# Side-chain edits to a minibinder against dihydrodipicolinate reductase

The site examined on this alphaproteobacterial dihydrodipicolinate reductase poses a mixed chemical problem. Its strands and loops place small and hydrophobic side chains among hydroxyl groups and charges of both signs, so a binder must cover nonpolar surface without stranding polar groups. All structures and outcomes described here came from computational prediction, and none was measured.

Target sequence, possibly a single domain: MFLTAIIAAATLQSSGMDALLQYDLHVSAPSAEYTVSFHEDGTYSSDVGIHGTWEVVDGELCTTRSTGEHACEALMDVPAEAGTSWTGTNTAGEEVTFTLVER

Starting binder, 78 residues: MSKFEKFKKMAKEEVEEYKKEHPGEKDAFVYFFRYGGNTLDVFIKNEKGKQIYIEVTKKNVEDIDKEKIKEYLKELEQ

A model of the two together, with the target as the first chain:
């Protein structure tokens, strides 16, 4: 997992990627805090310098980090609204809170 | 011990040494992420809300020594 663990399991009809293209993704854990932006041109970037490319393949958000890491996670269908928040677990075992924030 | 594990040990020791040298400052902490085998993402935070990020890769892990970590920690004081 390059940035975060994304919790799978949304069965909603809406596209999970709509929210990420409309809002920034604030990532917060005890160890780290940063904001990720996904762009329509297939790139993503962050305020700490983590960046790469993304693609949706078979319902999964697949990313390739500039350092070569590749991962796919099931897209979560979340309401596309500022303040929408959910949790996951990073590779260090920490609970991570994700929040959609205005760009 | 892997190169990333050696780096984590060295970085934690340097943060602890820095805290001893600067007893009037808020504590700096070292946290680690791992993205498979390619990177170790290192975040160092203080209670002032300042944060330093270090992207450690297999290509640069041996280039980031104690002196480089000291430079990062000094930036947290600004």

Each mutant was made from, and compared with, the best design so far, initially the starting binder.

## Mutant 1: position 32

The edit was F to V at position 32, in the binder's first strand, where F32 had no persistent target contact. It was predicted to be neutral and was not kept. V32 only grazed target A92. Binder Y31 gained contacts with target A92 and E94, while binder F33 and Y35 lost packing on target S31 and F2, respectively. These shifts may have offset each other.

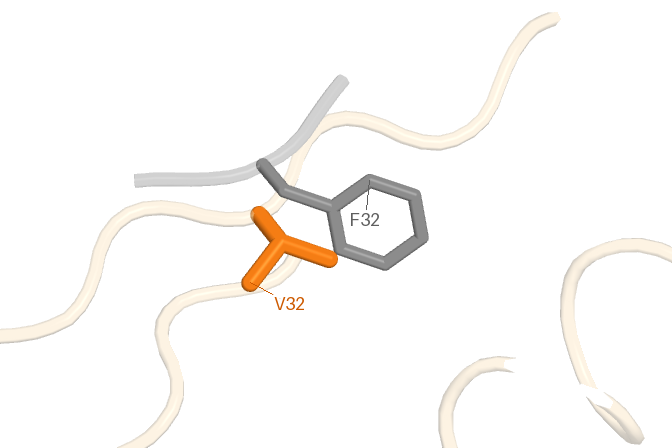
F to V at position 32, with no target residue near enough to draw; close-ups show old side chains in gray, new ones in orange and target residues in blue. Here and below, any dashes link polar atoms that lie close in one sampled model; the text follows the consensus of the predictions, so the two can differ.

## Mutant 2: positions 34, 41 and 43

This mutant combined R to M at position 34, D to K at position 41 and F to W at position 43. R34, in the first strand, brushed target T91. In the second strand, D41 formed a salt bridge with target R65, and F43 packed against target A32 and Y34.

Predicted binding was greatly reduced, and no reliable complex emerged. Lysine could repel R65 and tryptophan could crowd its neighbours, but the effects were not separable.

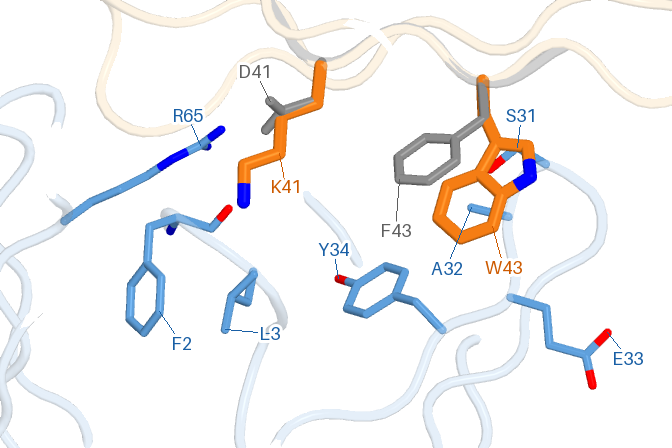
D to K at position 41 and F to W at position 43, overlaid on the earlier pose near target A32, Y34 and R65.

## Mutant 3: position 53

Y to K at position 53 replaced a third-strand tyrosine that lay against target V48 and I50 and hydrogen-bonded to target R65. The mutant ranked far lower, with its placement uncertain. Lysine probably covered the hydrophobic pair poorly while bringing positive charge close to the arginine.

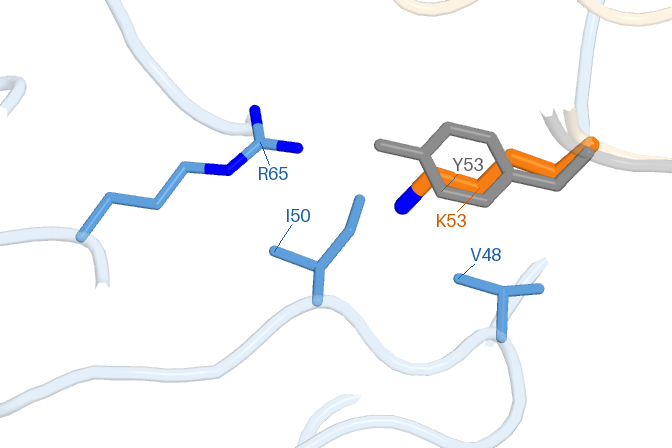
Y to K at position 53, overlaid on the earlier pose with target V48, I50 and R65.

## Mutant 4: position 53

Y to N at position 53 exchanged the same tyrosine for a small amide. This was predicted to be strongly deleterious, and the binder found no dependable orientation. Asparagine can hydrogen-bond, but was likely too short and polar to span target V48, I50 and R65.

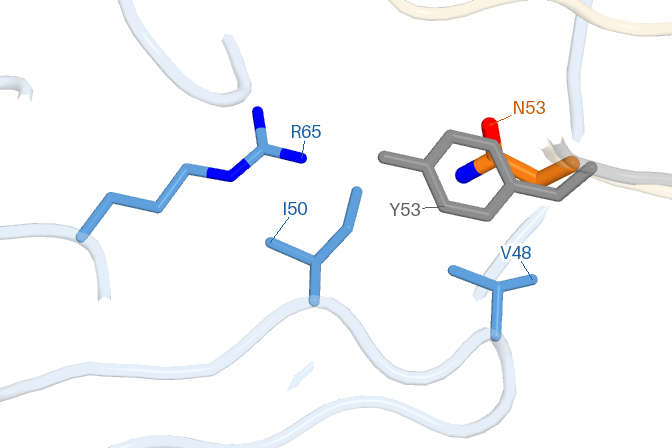
Y to N at position 53, superposed on the earlier pose beside target V48, I50 and R65.

## Mutant 5: position 53

Y to V at position 53 put a branched hydrophobe in place of the ring and its hydroxyl. The mutant came out far behind in the prediction, without a well-defined complex. Hydrophobicity alone was apparently insufficient: taken together, the substitutions suggested a need for tyrosine's reach, broad face and polar tip.

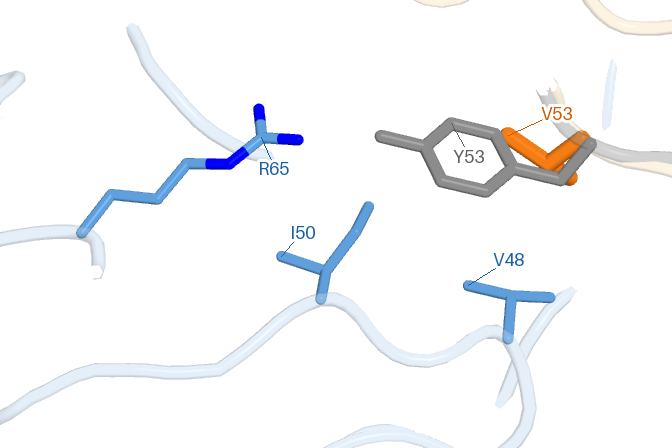
Y to V at position 53, laid onto the earlier pose near target V48, I50 and R65.

## Mutant 6: position 38

N to D at position 38 altered a binder loop residue that lightly touched target E69. The edit was predicted to weaken binding sharply, and the docking became unreliable. Because the two side chains have similar shapes, repulsion between the new carboxylate and E69 was the likely cause.

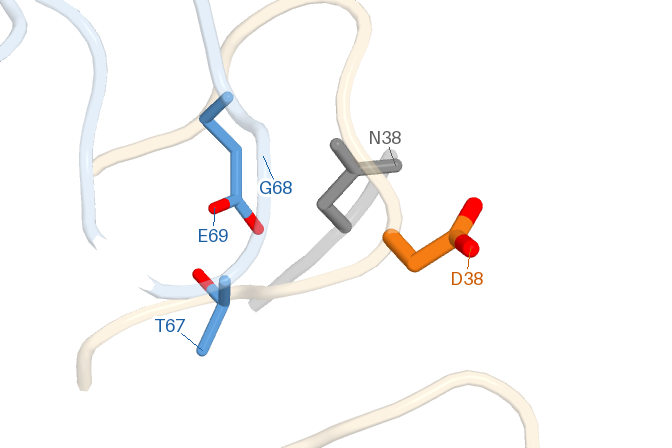
N to D at position 38, with target T67, G68 and E69.

## Mutant 7: positions 32, 45 and 55

The edits were F to W at position 32, K to E at position 45 and E to D at position 55. F32 had no regular partner, second-strand K45 skimmed target A29 through E33, and third-strand E55 formed a salt bridge with target R65.

The combination ranked much lower and gave no trustworthy pose. Added bulk, a new negative charge near target E33 or a shortened reach toward R65 could each have contributed.

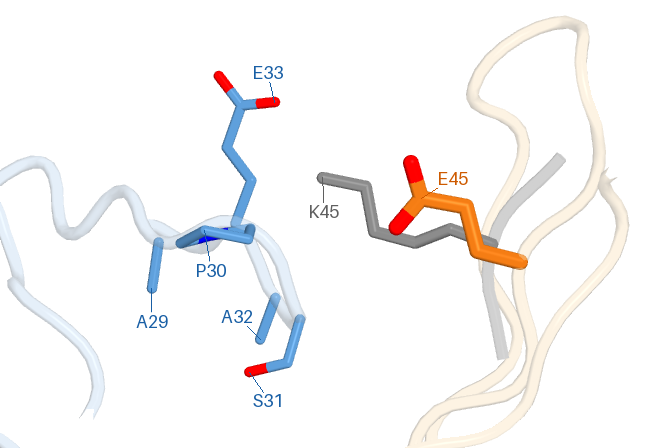
K to E at position 45, overlaid on the earlier pose beside target A29 through E33.

## Mutant 8: position 55

E to K at position 55 reversed the charge of a side chain paired with target R65. Predicted binding was severely reduced, leaving the complex unresolved. An attraction had presumably become a repulsion.

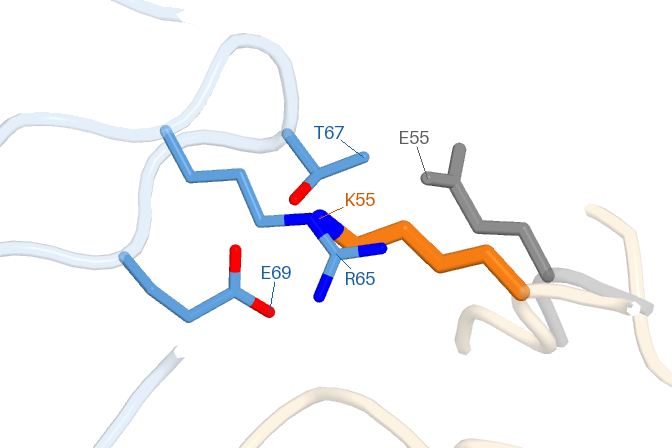
E to K at position 55, superposed on the earlier pose with target R65, T67 and E69.

## Mutant 9: positions 43, 51 and 57

F to L at position 43 accompanied Q to I at position 51 and T to S at position 57. F43 rested on target A32 and Y34. In the third strand, Q51 hydrogen-bonded to the backbone of target E33, and T57 grazed target T67.

Together the edits were predicted to be highly deleterious, with no credible binding geometry. Leucine offers less flat surface than phenylalanine and isoleucine's side chain cannot hydrogen-bond, though neither change was tested alone.

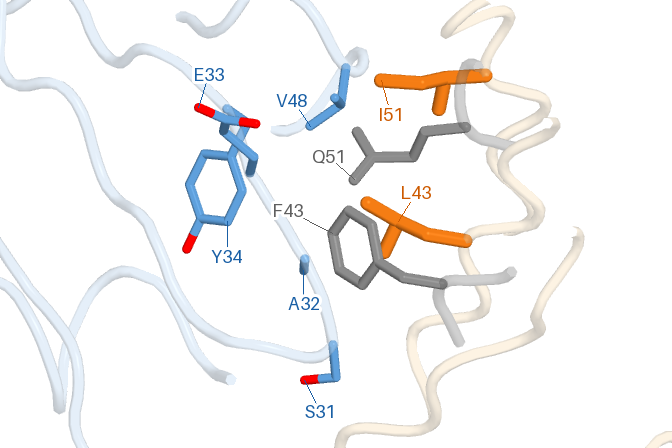
F to L at position 43 and Q to I at position 51, near target A32, E33 and Y34.

## Mutant 10: position 45

K to Q at position 45 removed a charge that made only glancing contact with target A29 through E33. The mutant ranked lower, and its position on the target was uncertain. Those light contacts did not explain the loss, although longer-range attraction to target E33 may have mattered.

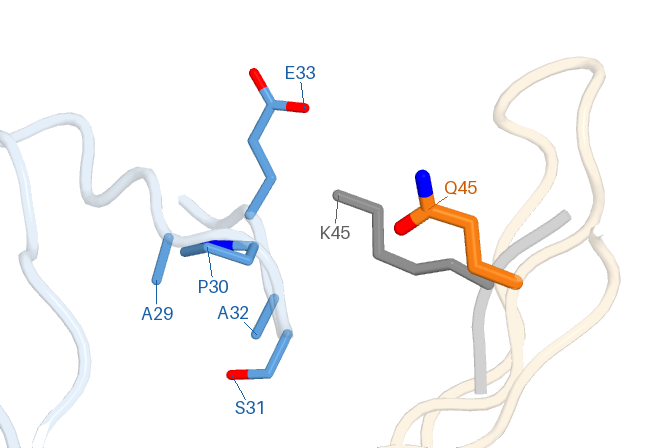
K to Q at position 45, alongside target A29 through E33.

## Mutant 11: position 33

F to Y at position 33 added a hydroxyl to a first-strand ring that packed on target S31. Predicted binding was essentially unchanged, so the edit was dropped. Y33 lay against target F2, S31 and A92 and hydrogen-bonded to target S31 and E94, while binder Y35 lost contact with target F2. The cost of stripping water from the hydroxyl may have cancelled the gains.

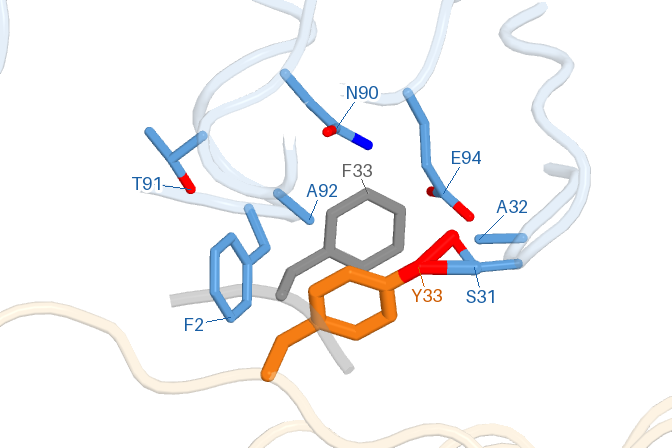
F to Y at position 33, with target F2, S31, A92 and E94.

## Mutant 12: position 34

R to P at position 34 replaced the arginine that brushed target T91. The mutant came out ahead in the prediction and became the best design so far. P34 made no lasting target contact, and binder Y35 lost its packing on target F2, so contacts did not account for the gain. Proline may have restrained the backbone in a useful shape.

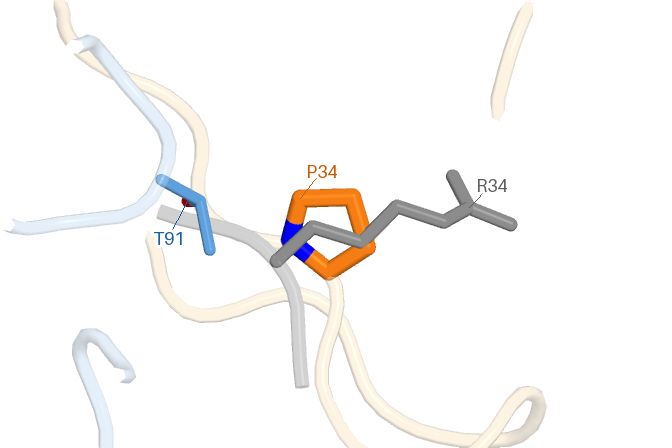
R to P at position 34, next to target T91.

## Mutant 13: positions 35, 51 and 55

Y to A at position 35, Q to L at position 51 and E to D at position 55 were made on the P34 design. First-strand Y35 packed on target R65 and E69, and Q51 bonded to the target E33 backbone. E55 paired with target R65 and lay against target T67.

This set was predicted to weaken binding greatly, and no convincing complex formed. Lost ring packing, a lost amide and a shorter acid were all plausible causes.

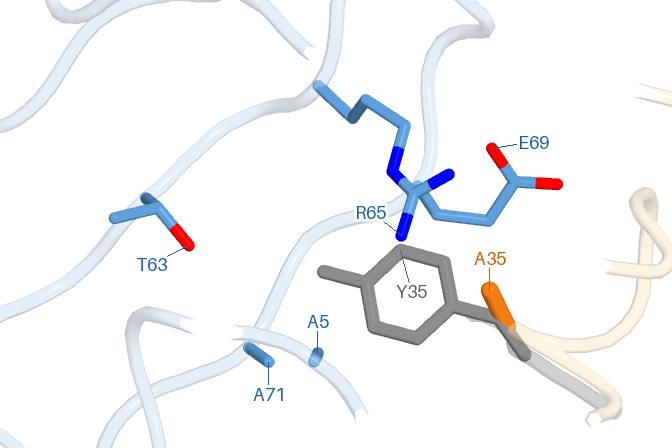
Y to A at position 35, overlaid on the earlier pose near target T63, R65, E69 and A71.

## Mutant 14: positions 31, 51 and 53

The edits were Y to H at position 31, Q to H at position 51 and Y to F at position 53. First-strand Y31 packed on target S31, Q51 bonded to the target E33 backbone, and Y53 engaged target V48, I50 and R65.

The mutant ranked far lower. Binder H31 and F53 kept the earlier packing, but F53 could not hydrogen-bond to R65, and H51 only skimmed target E33 and V48. Binder F33 gained packing on target A32, while binder K45 lost packing on target S31. The missing hydrogen bonds offered a likely explanation, though no edit was isolated.

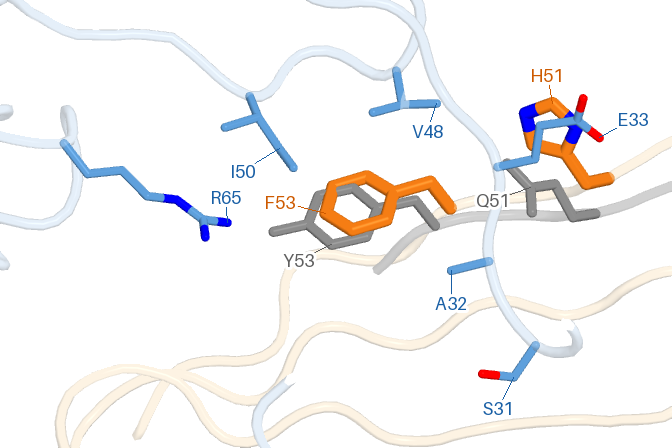
Q to H at position 51 and Y to F at position 53, with target E33, V48, I50 and R65.

## Mutant 15: positions 17, 29 and 33

E to K at position 17, in the first helix, joined F to M at position 29 and F to Q at position 33, both in the first strand. Of the old residues, only F33 consistently touched the target, at S31.

Predicted binding was improved, and all three edits were carried forward with P34. K17 and M29 had no steady partners, while Q33 hydrogen-bonded to target S31. Backbone hydrogen bonds appeared from binder P34 to target T91 and from binder N38 to target E69. The binder may have seated more closely, but no single edit could be credited.

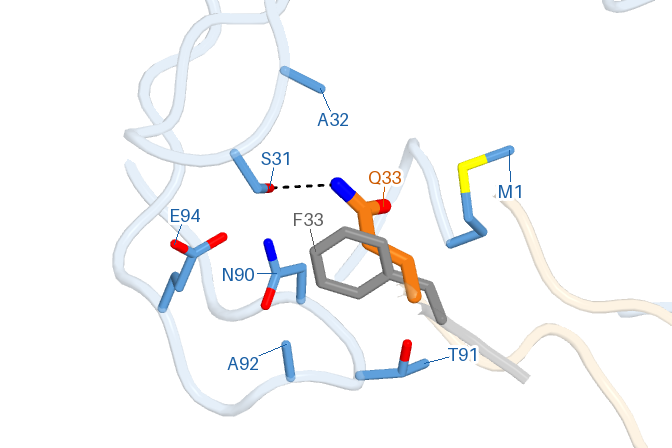
F to Q at position 33, near target S31, N90 and T91.

## Mutant 16: position 31

Y to S at position 31 shrank a side chain that packed on target S31. The edit was predicted to be beneficial and was kept. Binder S31 now hydrogen-bonded to target S31, while binder Q33 gave up that role and packed on target N90. Binder M29 settled against target S31, and binder Y35 bonded to the target T63 backbone, although binder E55 lost packing on target T67. The smaller residue probably allowed a closer fit to the target loop.

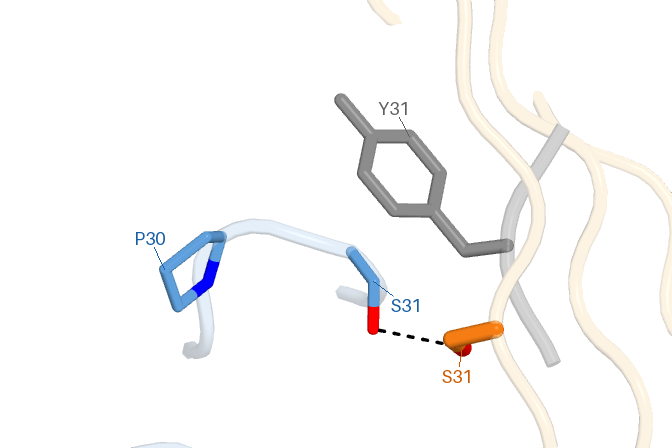
Y to S at position 31, with target P30 and S31.

## What the predictions favor at this site

Mutant 16 was the overall best, ranking far above the start with a confidently modelled interface. It carried K17, M29, S31, Q33 and P34.

Final sequence: MSKFEKFKKMAKEEVEKYKKEHPGEKDAMVSFQPYGGNTLDVFIKNEKGKQIYIEVTKKNVEDIDKEKIKEYLKELEQ

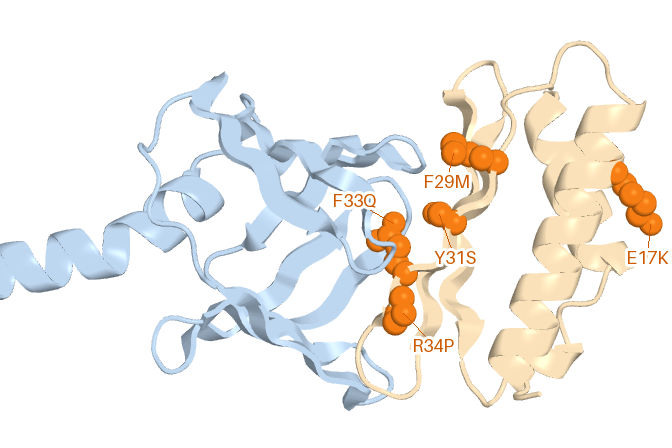
The final complex, with the target in pale blue, the binder in pale orange and side chains that differ from the start as orange spheres.

The predictions favored surrounding target R65 with binder acids D41 and E55 and with Y53, whose ring also covered target V48 and I50. Single edits supported Y53 and E55 directly. Evidence for D41, aromatic Y35 and F43, and the Q51 amide came only from contacts and combined edits.

Target E69 was held by hydrogen bonds from binder G37, N38 and T39, with a neutral amide preferred over an acid at position 38. Along the binder's first strand, the predictions favored a small hydroxyl at position 31 and proline at position 34, and accommodated glutamine at position 33.

They disfavored short or positively charged replacements for binder Y53, positive charge facing target R65, negative charge beside target E69, and loss of the lysine at binder position 45.